User: What surface does this 93-residue minibinder cover on its target, a DUF1858 domain-containing protein from Pseudomonadota?

Target: MKPSTLDPDMPVDEIMRRWPATVGVMMRHGMLCVGCPIGGFHTVTEACEEHGLEETAFVSELLTAMNG

Starting binder: QNLLNYLFETRDRMWEIALDPKKFSKSEIRELGEKALNGVKMIKAEGWEDLDEALDEIASYVKNHDLRKKKPIKSLAYAFAIIVDIVDDRMNQ

The two are predicted to dock like this:
Amino acid sequence: MKPSTLDPDMPVDEIMRRWPATVGVMMRHGMLCVGCPIGGFHTVTEACEEHGLEETAFVSELLTAMNG
Amino acid sequence: QNLLNYLFETRDRMWEIALDPKKFSKSEIRELGEKALNGVKMIKAEGWEDLDEALDEIASYVKNHDLRKKKPIKSLAYAFAIIVDIVDDRMNQ
């Protein structure tokens, strides 16, 4: 399954579970350091806000990893 | 089963250490890293090739980061927990 778009309101942990190739993207941006399985990250938008990332560029990076 | 039990124990240990890393000895944290690397090997043996890149990133992270620091151990714990969830789903579908 190759998505052409990504819902920025999707939880980041759901993205990683559905597309494991995105785990490395999250680790490289340090996004895993603010969430935990109990509390978790909320959404792509929220993760970008926490980490000062431009949302469109981050979504593009995730889509690239998903499509391999 | 042995794989899932091993992974659950390793995941839980990571979170225990991540909550307060300074409470654990250098050898305890080294042992955790060794358990994580072994877990990666066990999962790779299952043959789910779509996990290979994520597993390689986790293994590299264990080898290249100071897990006595809170941010690195938390990042590892979260990534490992995600992989454990995937494995659990695949083995219990």
């Amino acid at each position: 399954m190759k998505p052409s778009t990504l819902d920025p309101d999707m939880p980041v942990d759901e993205i990683m579970r559905r597309w494991p190739a995105t785990v490395g993207v999250m680790m490289r941006h340090g996004m895993l350091c603010v969430g935990c399985p109990i509390g978790g990250f909320h959404t792509v938008t929220e993760a970008c806000e926490e980490h000062g990332l431009e949302e469109t560029a981050f979504v593009s990076e995730l889509l690239t990893a998903m499509n391999g | 089963q042995n794989l899932l039990n091993y992974l659950f124990e390793t995941r839980d240990r990571m979170w225990e250490i991540a909550l307060d890393p300074k409470k654990f000895s250098k050898s305890e944290i080294r042992e955790l890293g060794e358990k994580a690397l072994n877990g990666v090997k066990m999962i790779k043996a299952e043959g789910w090739e779509d996990l290979d890149e994520a597993l390689d990133e986790i293994a590299s992270y264990v080898k290249n980061h100071d897990l006595r620091k809170k941010k690195p151990i938390k990042s590892l714990a979260y990534a490992f927990a995600i992989i454990v969830d995937i494995v659990d789903d695949r083995m219990n579908q």

Reply: It covers a largely hydrophobic patch formed by the target's Met16, Pro20, Val23, Gly24, Met27 and Leu32, bordered by charged Asp13, Arg17 and Arg28. All structures and outcomes here are computed, not measured.

User: What do the binder replacements Ala54→Ile and Ser75→Trp do?

Reply: Ala54, in helix 3, rests on target Val23; Ser75, in helix 4, grazes target Met27 and Leu32. The pair ranks worse. No reliable binding pose emerges, perhaps because the added bulk does not fit.

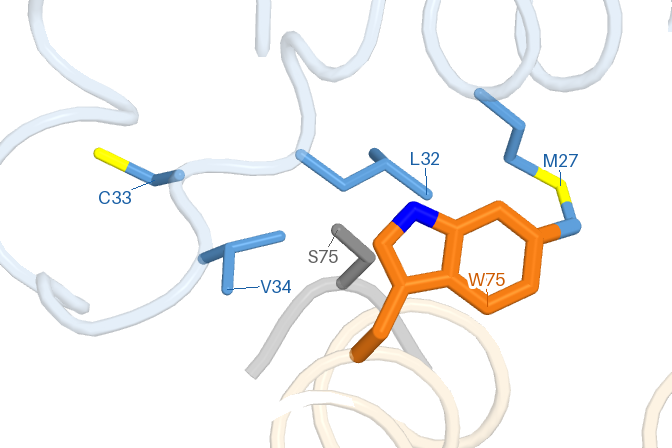
Ser75→Trp near target Met27 and Leu32, with the old side chain gray, the new one orange and target residues blue. The close-ups each come from a single predicted structure, whose polar contacts are dashed; some don't hold up in repeat predictions, and the text doesn't count them.

User: And Asp50→Glu with Arg90→Tyr?

Reply: Both original residues only brush target Pro20. Predicted binding is essentially unchanged, so the start remains the baseline. Glu50 still brushes it and Tyr90 makes no lasting contact, suggesting peripheral positions.

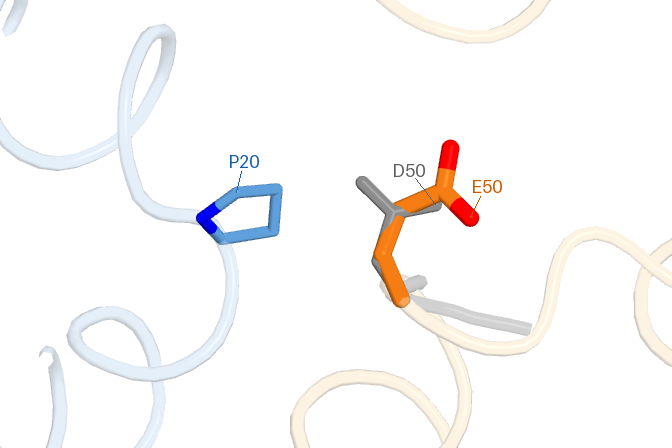
Asp50→Glu beside target Pro20.

User: What about Glu57→Asp with Lys74→Gln?

Reply: Glu57 lies against target Gly24 and forms a salt bridge with Arg28; Lys74 skims target Leu32. This step ranks better and becomes the baseline. Asp57 keeps Gly24 without the bridge, and Gln74 has no steady contact. Binder Ile58 and Tyr78 gain packing on target Met27 and Asp13, respectively, which may outweigh the loss.

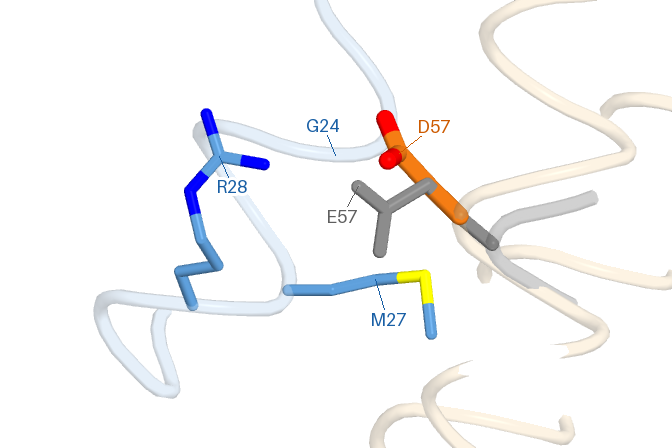
Glu57→Asp near target Gly24, Met27 and Arg28.

User: How do Ala79→Val and Ile82→Ala fare?

Reply: In helix 4, Ala79 touches target Met27, and Ile82 touches target Met16 and Arg17. Predicted binding is reduced. Val79 keeps its partner, but Ala82 holds only Met16 and helix 3 loses contacts, suggesting disturbed packing.

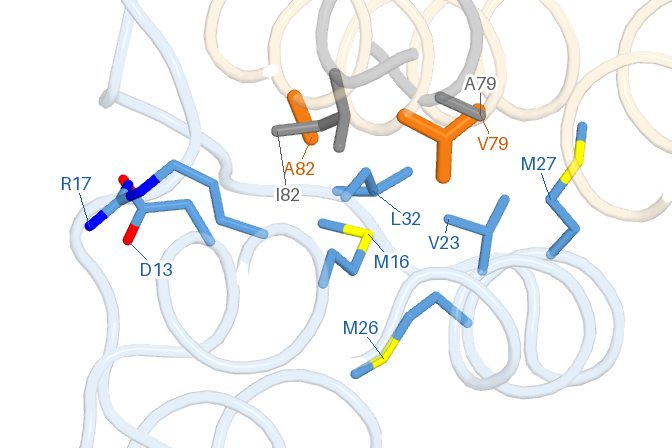
Ile82→Ala and Ala79→Val near target Met16, Arg17 and Met27.

User: And Trp15→Met with Ile82→Asp?

Reply: Trp15, in helix 1, has no steady target contact, while Ile82 leans on target Met16 and Arg17. The variant is predicted to bind worse. Met15 stays clear and Asp82 retains only Met16, plausibly a poor neighbor for a charge.

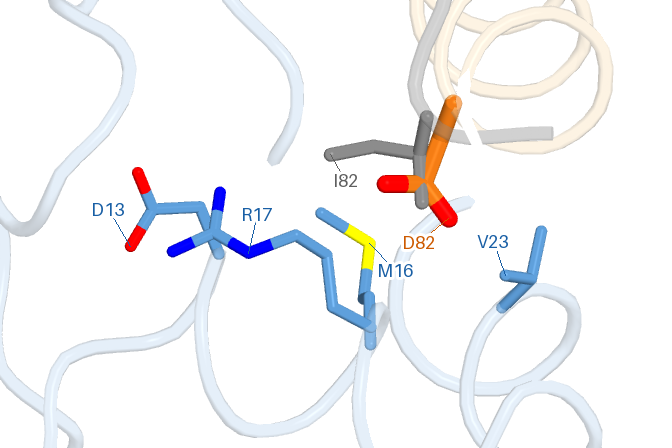
Ile82→Asp near target Asp13, Met16 and Arg17.

User: What happens with Leu51→Glu and Ala54→Leu?

Reply: Both original residues sit on target Pro20, and Ala54 also meets Val23. This ranks far worse, with no dependable pose. Charge against a nonpolar surface, crowding at position 54, or both could be responsible.

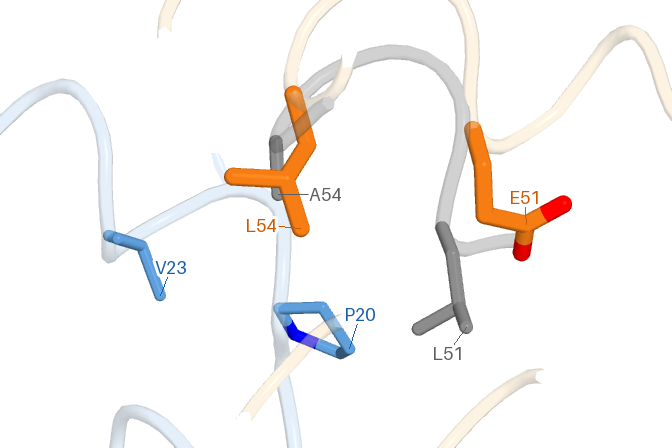
Ala54→Leu and Leu51→Glu near target Pro20 and Val23.

User: What about Gln1→Ser with Tyr61→Trp?

Reply: Gln1 has no stable target contact; Tyr61, in helix 3, covers target Met27. The pair is expected to enhance affinity and is carried forward. Trp61 stays on Met27 while binder Ile58 leaves it; the broader ring may cover the methionine better.

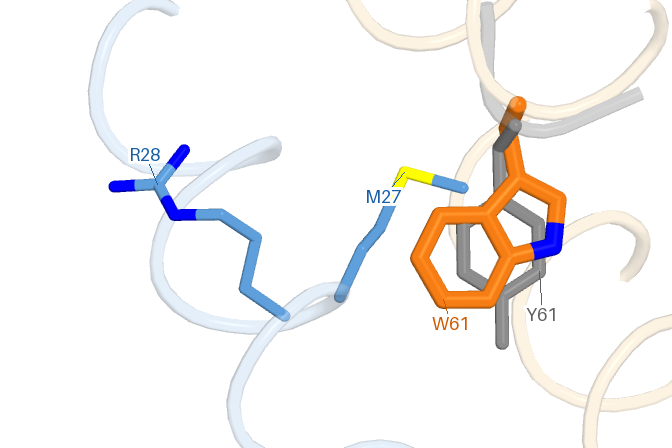
Tyr61→Trp beside target Met27 and Arg28.

User: And Ala18→Met with Ala79→Ile?

Reply: Ala18 grazes target Val34, and Ala79 sits against target Met27. Predicted binding is greatly reduced. Met18 makes no steady contact, while Ile79 adds target Met16, Val23 and Leu32. Contacts elsewhere vanish, including binder Tyr78's hydrogen bond to target Asp13, so isoleucine may wedge the surfaces apart.

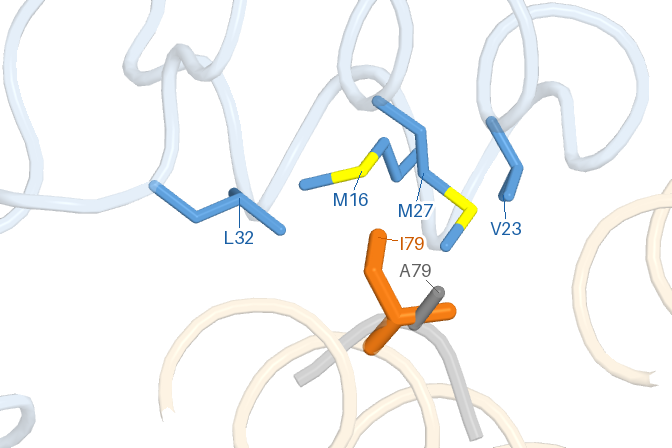
Ala79→Ile among target Met16, Val23, Met27 and Leu32.

User: What do Leu51→Met and Asp57→Thr do?

Reply: Leu51 contacts target Pro20, and Asp57 target Gly24. The ranking is about the same, and the baseline stays. Both contacts persist, suggesting that these positions tolerate similarly sized side chains.

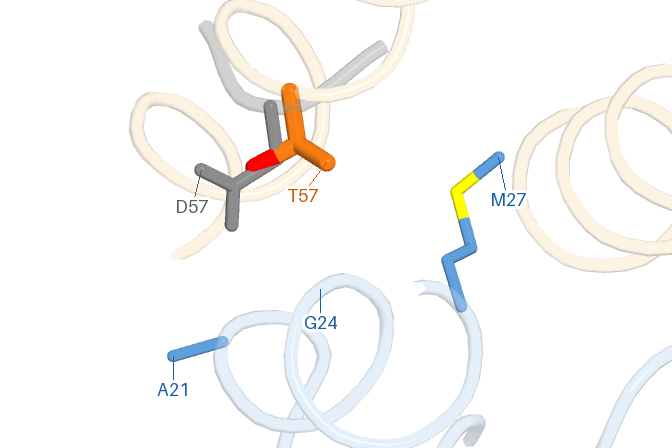
Asp57→Thr near target Ala21, Gly24 and Met27.

User: What about reverting Trp61→Tyr alone?

Reply: Trp61 lies over target Met27. The reversal ranks worse. Tyrosine still reaches Met27, but binder Trp15 and Gln74 lose target Val34, and Tyr78 loses its hydrogen bond to target Asp13. This isolates a benefit from tryptophan, possibly in how it seats the binder.

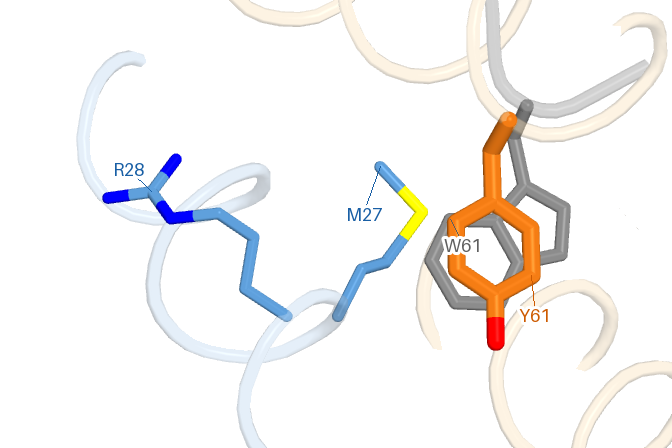
Trp61→Tyr beside target Met27 and Arg28.

User: And Trp61→Tyr together with Tyr78→Thr?

Reply: Trp61 covers target Met27; Tyr78, in helix 4, hydrogen-bonds to target Asp13 and touches Leu32. This is expected to reduce affinity. Thr78 instead bonds to target Leu32's backbone and reaches Phe41. Since the reversal alone also ranks worse, threonine's own effect is unclear.

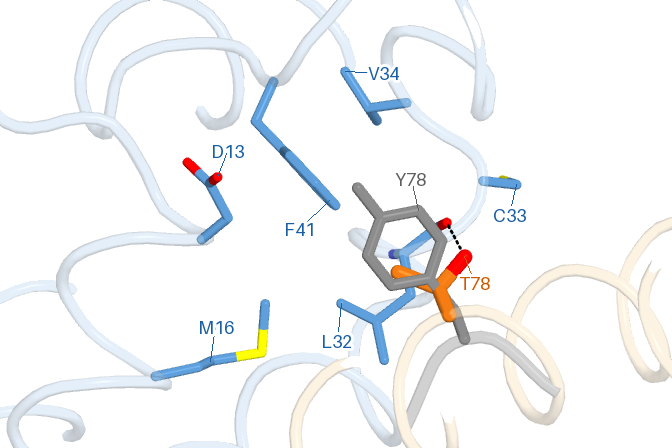
Tyr78→Thr near target Asp13, Leu32 and Phe41.

User: How does Ala81→Lys fare?

Reply: Ala81, in helix 4, has no consistent target contact. Predicted binding is improved, making this the baseline. Lys81 lies near target Arg17, a like charge that does not explain the gain. The benefit may be indirect: binder Ala18 and Leu19 now meet target Val34, and Trp61 reaches target Arg28.

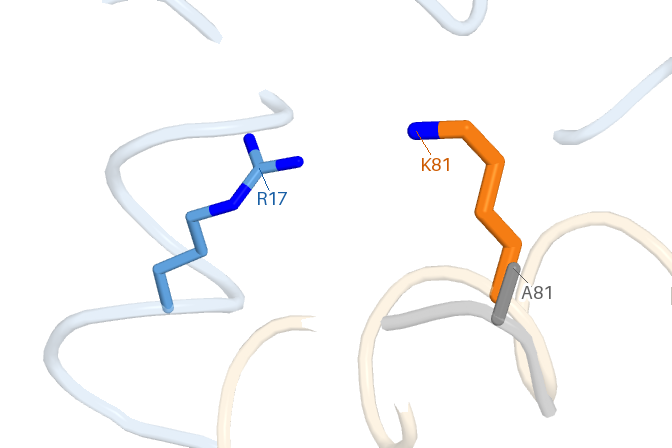
Ala81→Lys beside target Arg17.

User: What about Ser75→Phe with Lys81→Arg?

Reply: Ser75 skims target Met27, Gly30 and Leu32; Lys81 neighbors target Arg17. The pair is predicted to bind far worse. Phe75 presses on Gly30 and Leu32, Arg81 remains near Arg17, and the previous step's packing gains disappear. Crowding at position 75 is plausible, though arginine may contribute.

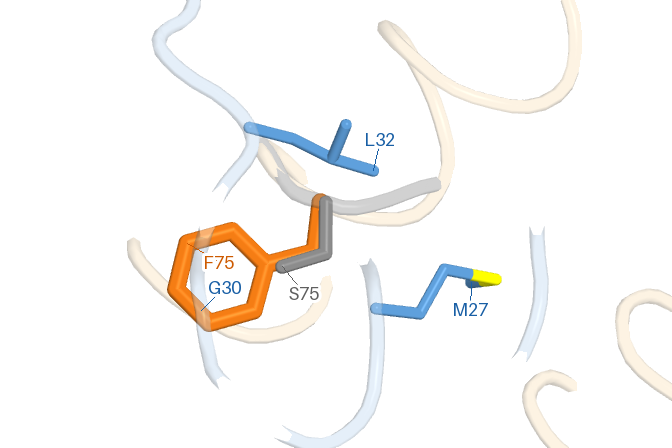
Ser75→Phe near target Met27, Gly30 and Leu32.

User: And Leu3→Met?

Reply: Leu3 makes no lasting target contact. The variant ranks about level and is not kept. Methionine makes none either, which probably explains the indifference.

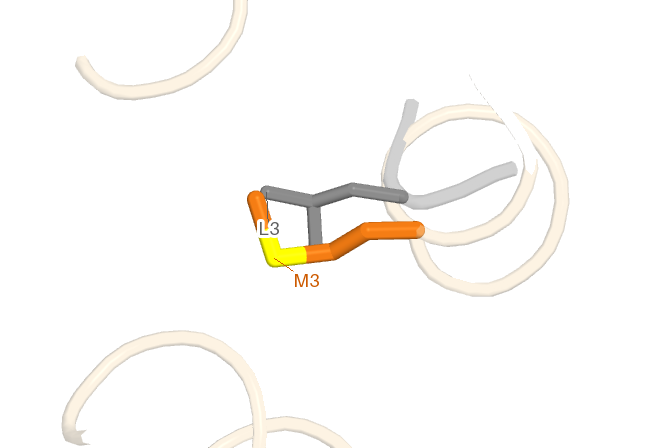
Leu3→Met, with no target residue close enough to draw.

User: What do Leu76→Ala and Ile86→Gly do?

Reply: In helix 4, Leu76 brushes target Met27, and Ile86 rests on target Arg17 and Pro20. This step is predicted to bind better and becomes the baseline. Ala76 still brushes Met27, Gly86 loses contact, and binder Lys81 is no longer close to Arg17. Reduced repulsion might outweigh the lost packing, but neither replacement can be credited alone.

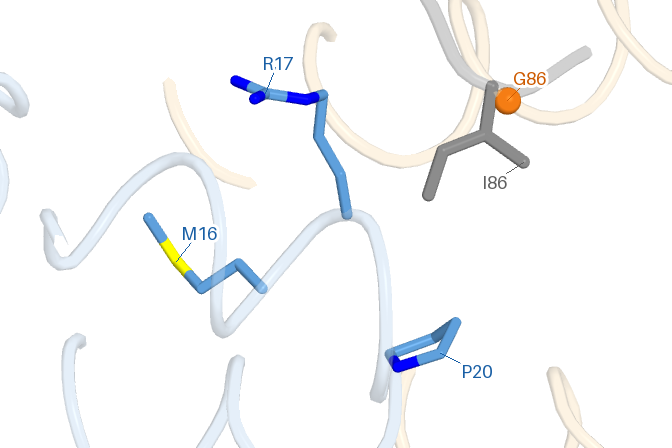
Ile86→Gly near target Met16, Arg17 and Pro20.

User: And Ser75→Leu with Tyr78→Met?

Reply: Ser75 grazes target Met27 and Leu32. Tyr78 nestles against target Met16, Leu32 and Cys33, hydrogen-bonding to Asp13 and the Gly40 backbone. The result ranks far worse. Leu75 meets target Gly30, Met31 and Leu32, while Met78 keeps much of the packing but neither bond. Lost hydrogen bonds and added bulk could both matter.

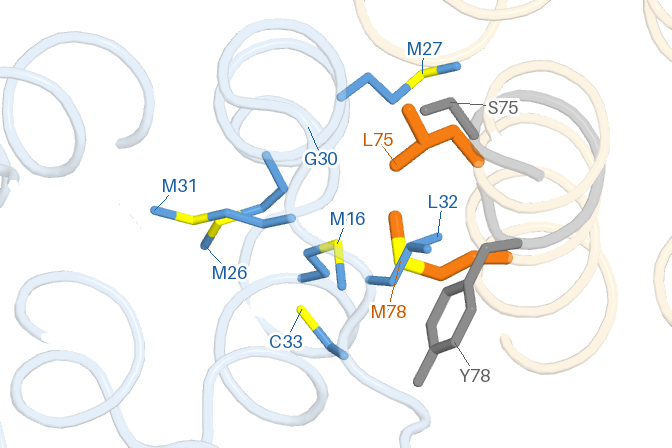
Tyr78→Met and Ser75→Leu near target Met16, Gly30, Leu32 and Cys33.

User: What about Trp15→Leu?

Reply: Trp15 now rests on target Val34. Predicted binding hardly changes, and the baseline stays. Leucine keeps that contact, so a smaller hydrophobic residue seems sufficient. Elsewhere, binder Asp57 gains a salt bridge to target Arg28, while Tyr78 loses its bond to target Gly40.

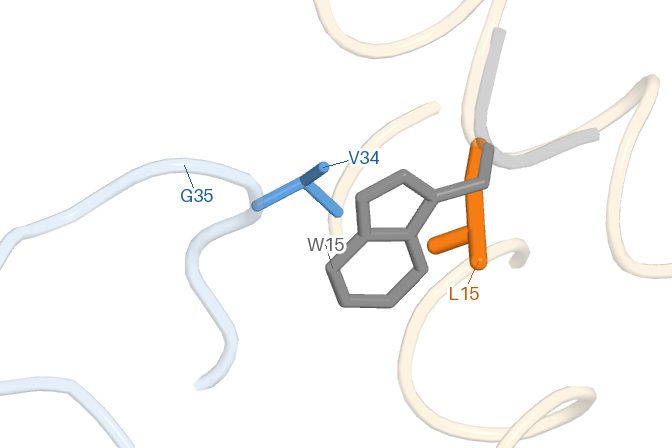
Trp15→Leu beside target Val34 and Gly35.

User: Which design ranks highest overall?

Reply: The one carrying Gln1→Ser, Glu57→Asp, Tyr61→Trp, Lys74→Gln, Leu76→Ala, Ala81→Lys and Ile86→Gly. It ranks far better than the start, and its interface is predicted with confidence.

Its sequence: SNLLNYLFETRDRMWEIALDPKKFSKSEIRELGEKALNGVKMIKAEGWEDLDEALDDIASWVKNHDLRKKKPIQSAAYAFKIIVDGVDDRMNQ

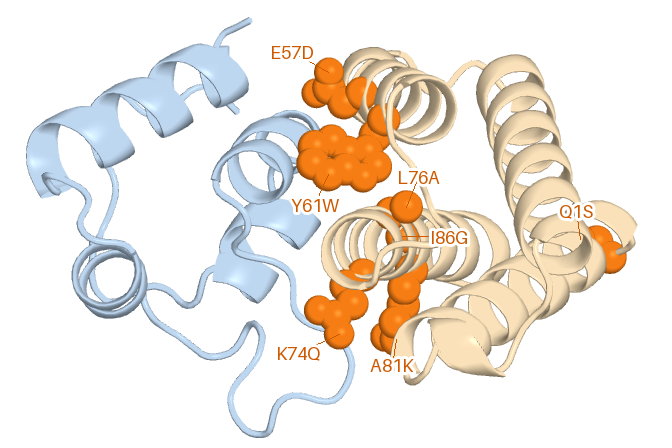
The final complex, with the target pale blue, the binder pale orange and side chains that differ from the start as orange spheres.

User: What does this target want from a binder?

Reply: The predictions favor tryptophan at binder position 61 over target Met27, hydrophobic Ile82 on target Met16, and Tyr78, which combines ring packing with hydrogen bonds to target Asp13 and Gly40. Target Pro20 appears to suit leucine or methionine at 51, and target Gly24 a short aspartate or threonine at 57. Nonpolar binder residues at 15, 18 and 19 cover target Val34, whose backbone hydrogen-bonds with binder Gln74. Lysine is favored over alanine at 81, apparently indirectly.

The predictions also favor keeping binder positions 54, 75 and 79 small, and avoiding acidic residues at 51 and 82. Those lessons come from paired replacements, so they remain inferences, but every variant that departs from them ranks worse, even when it adds contacts.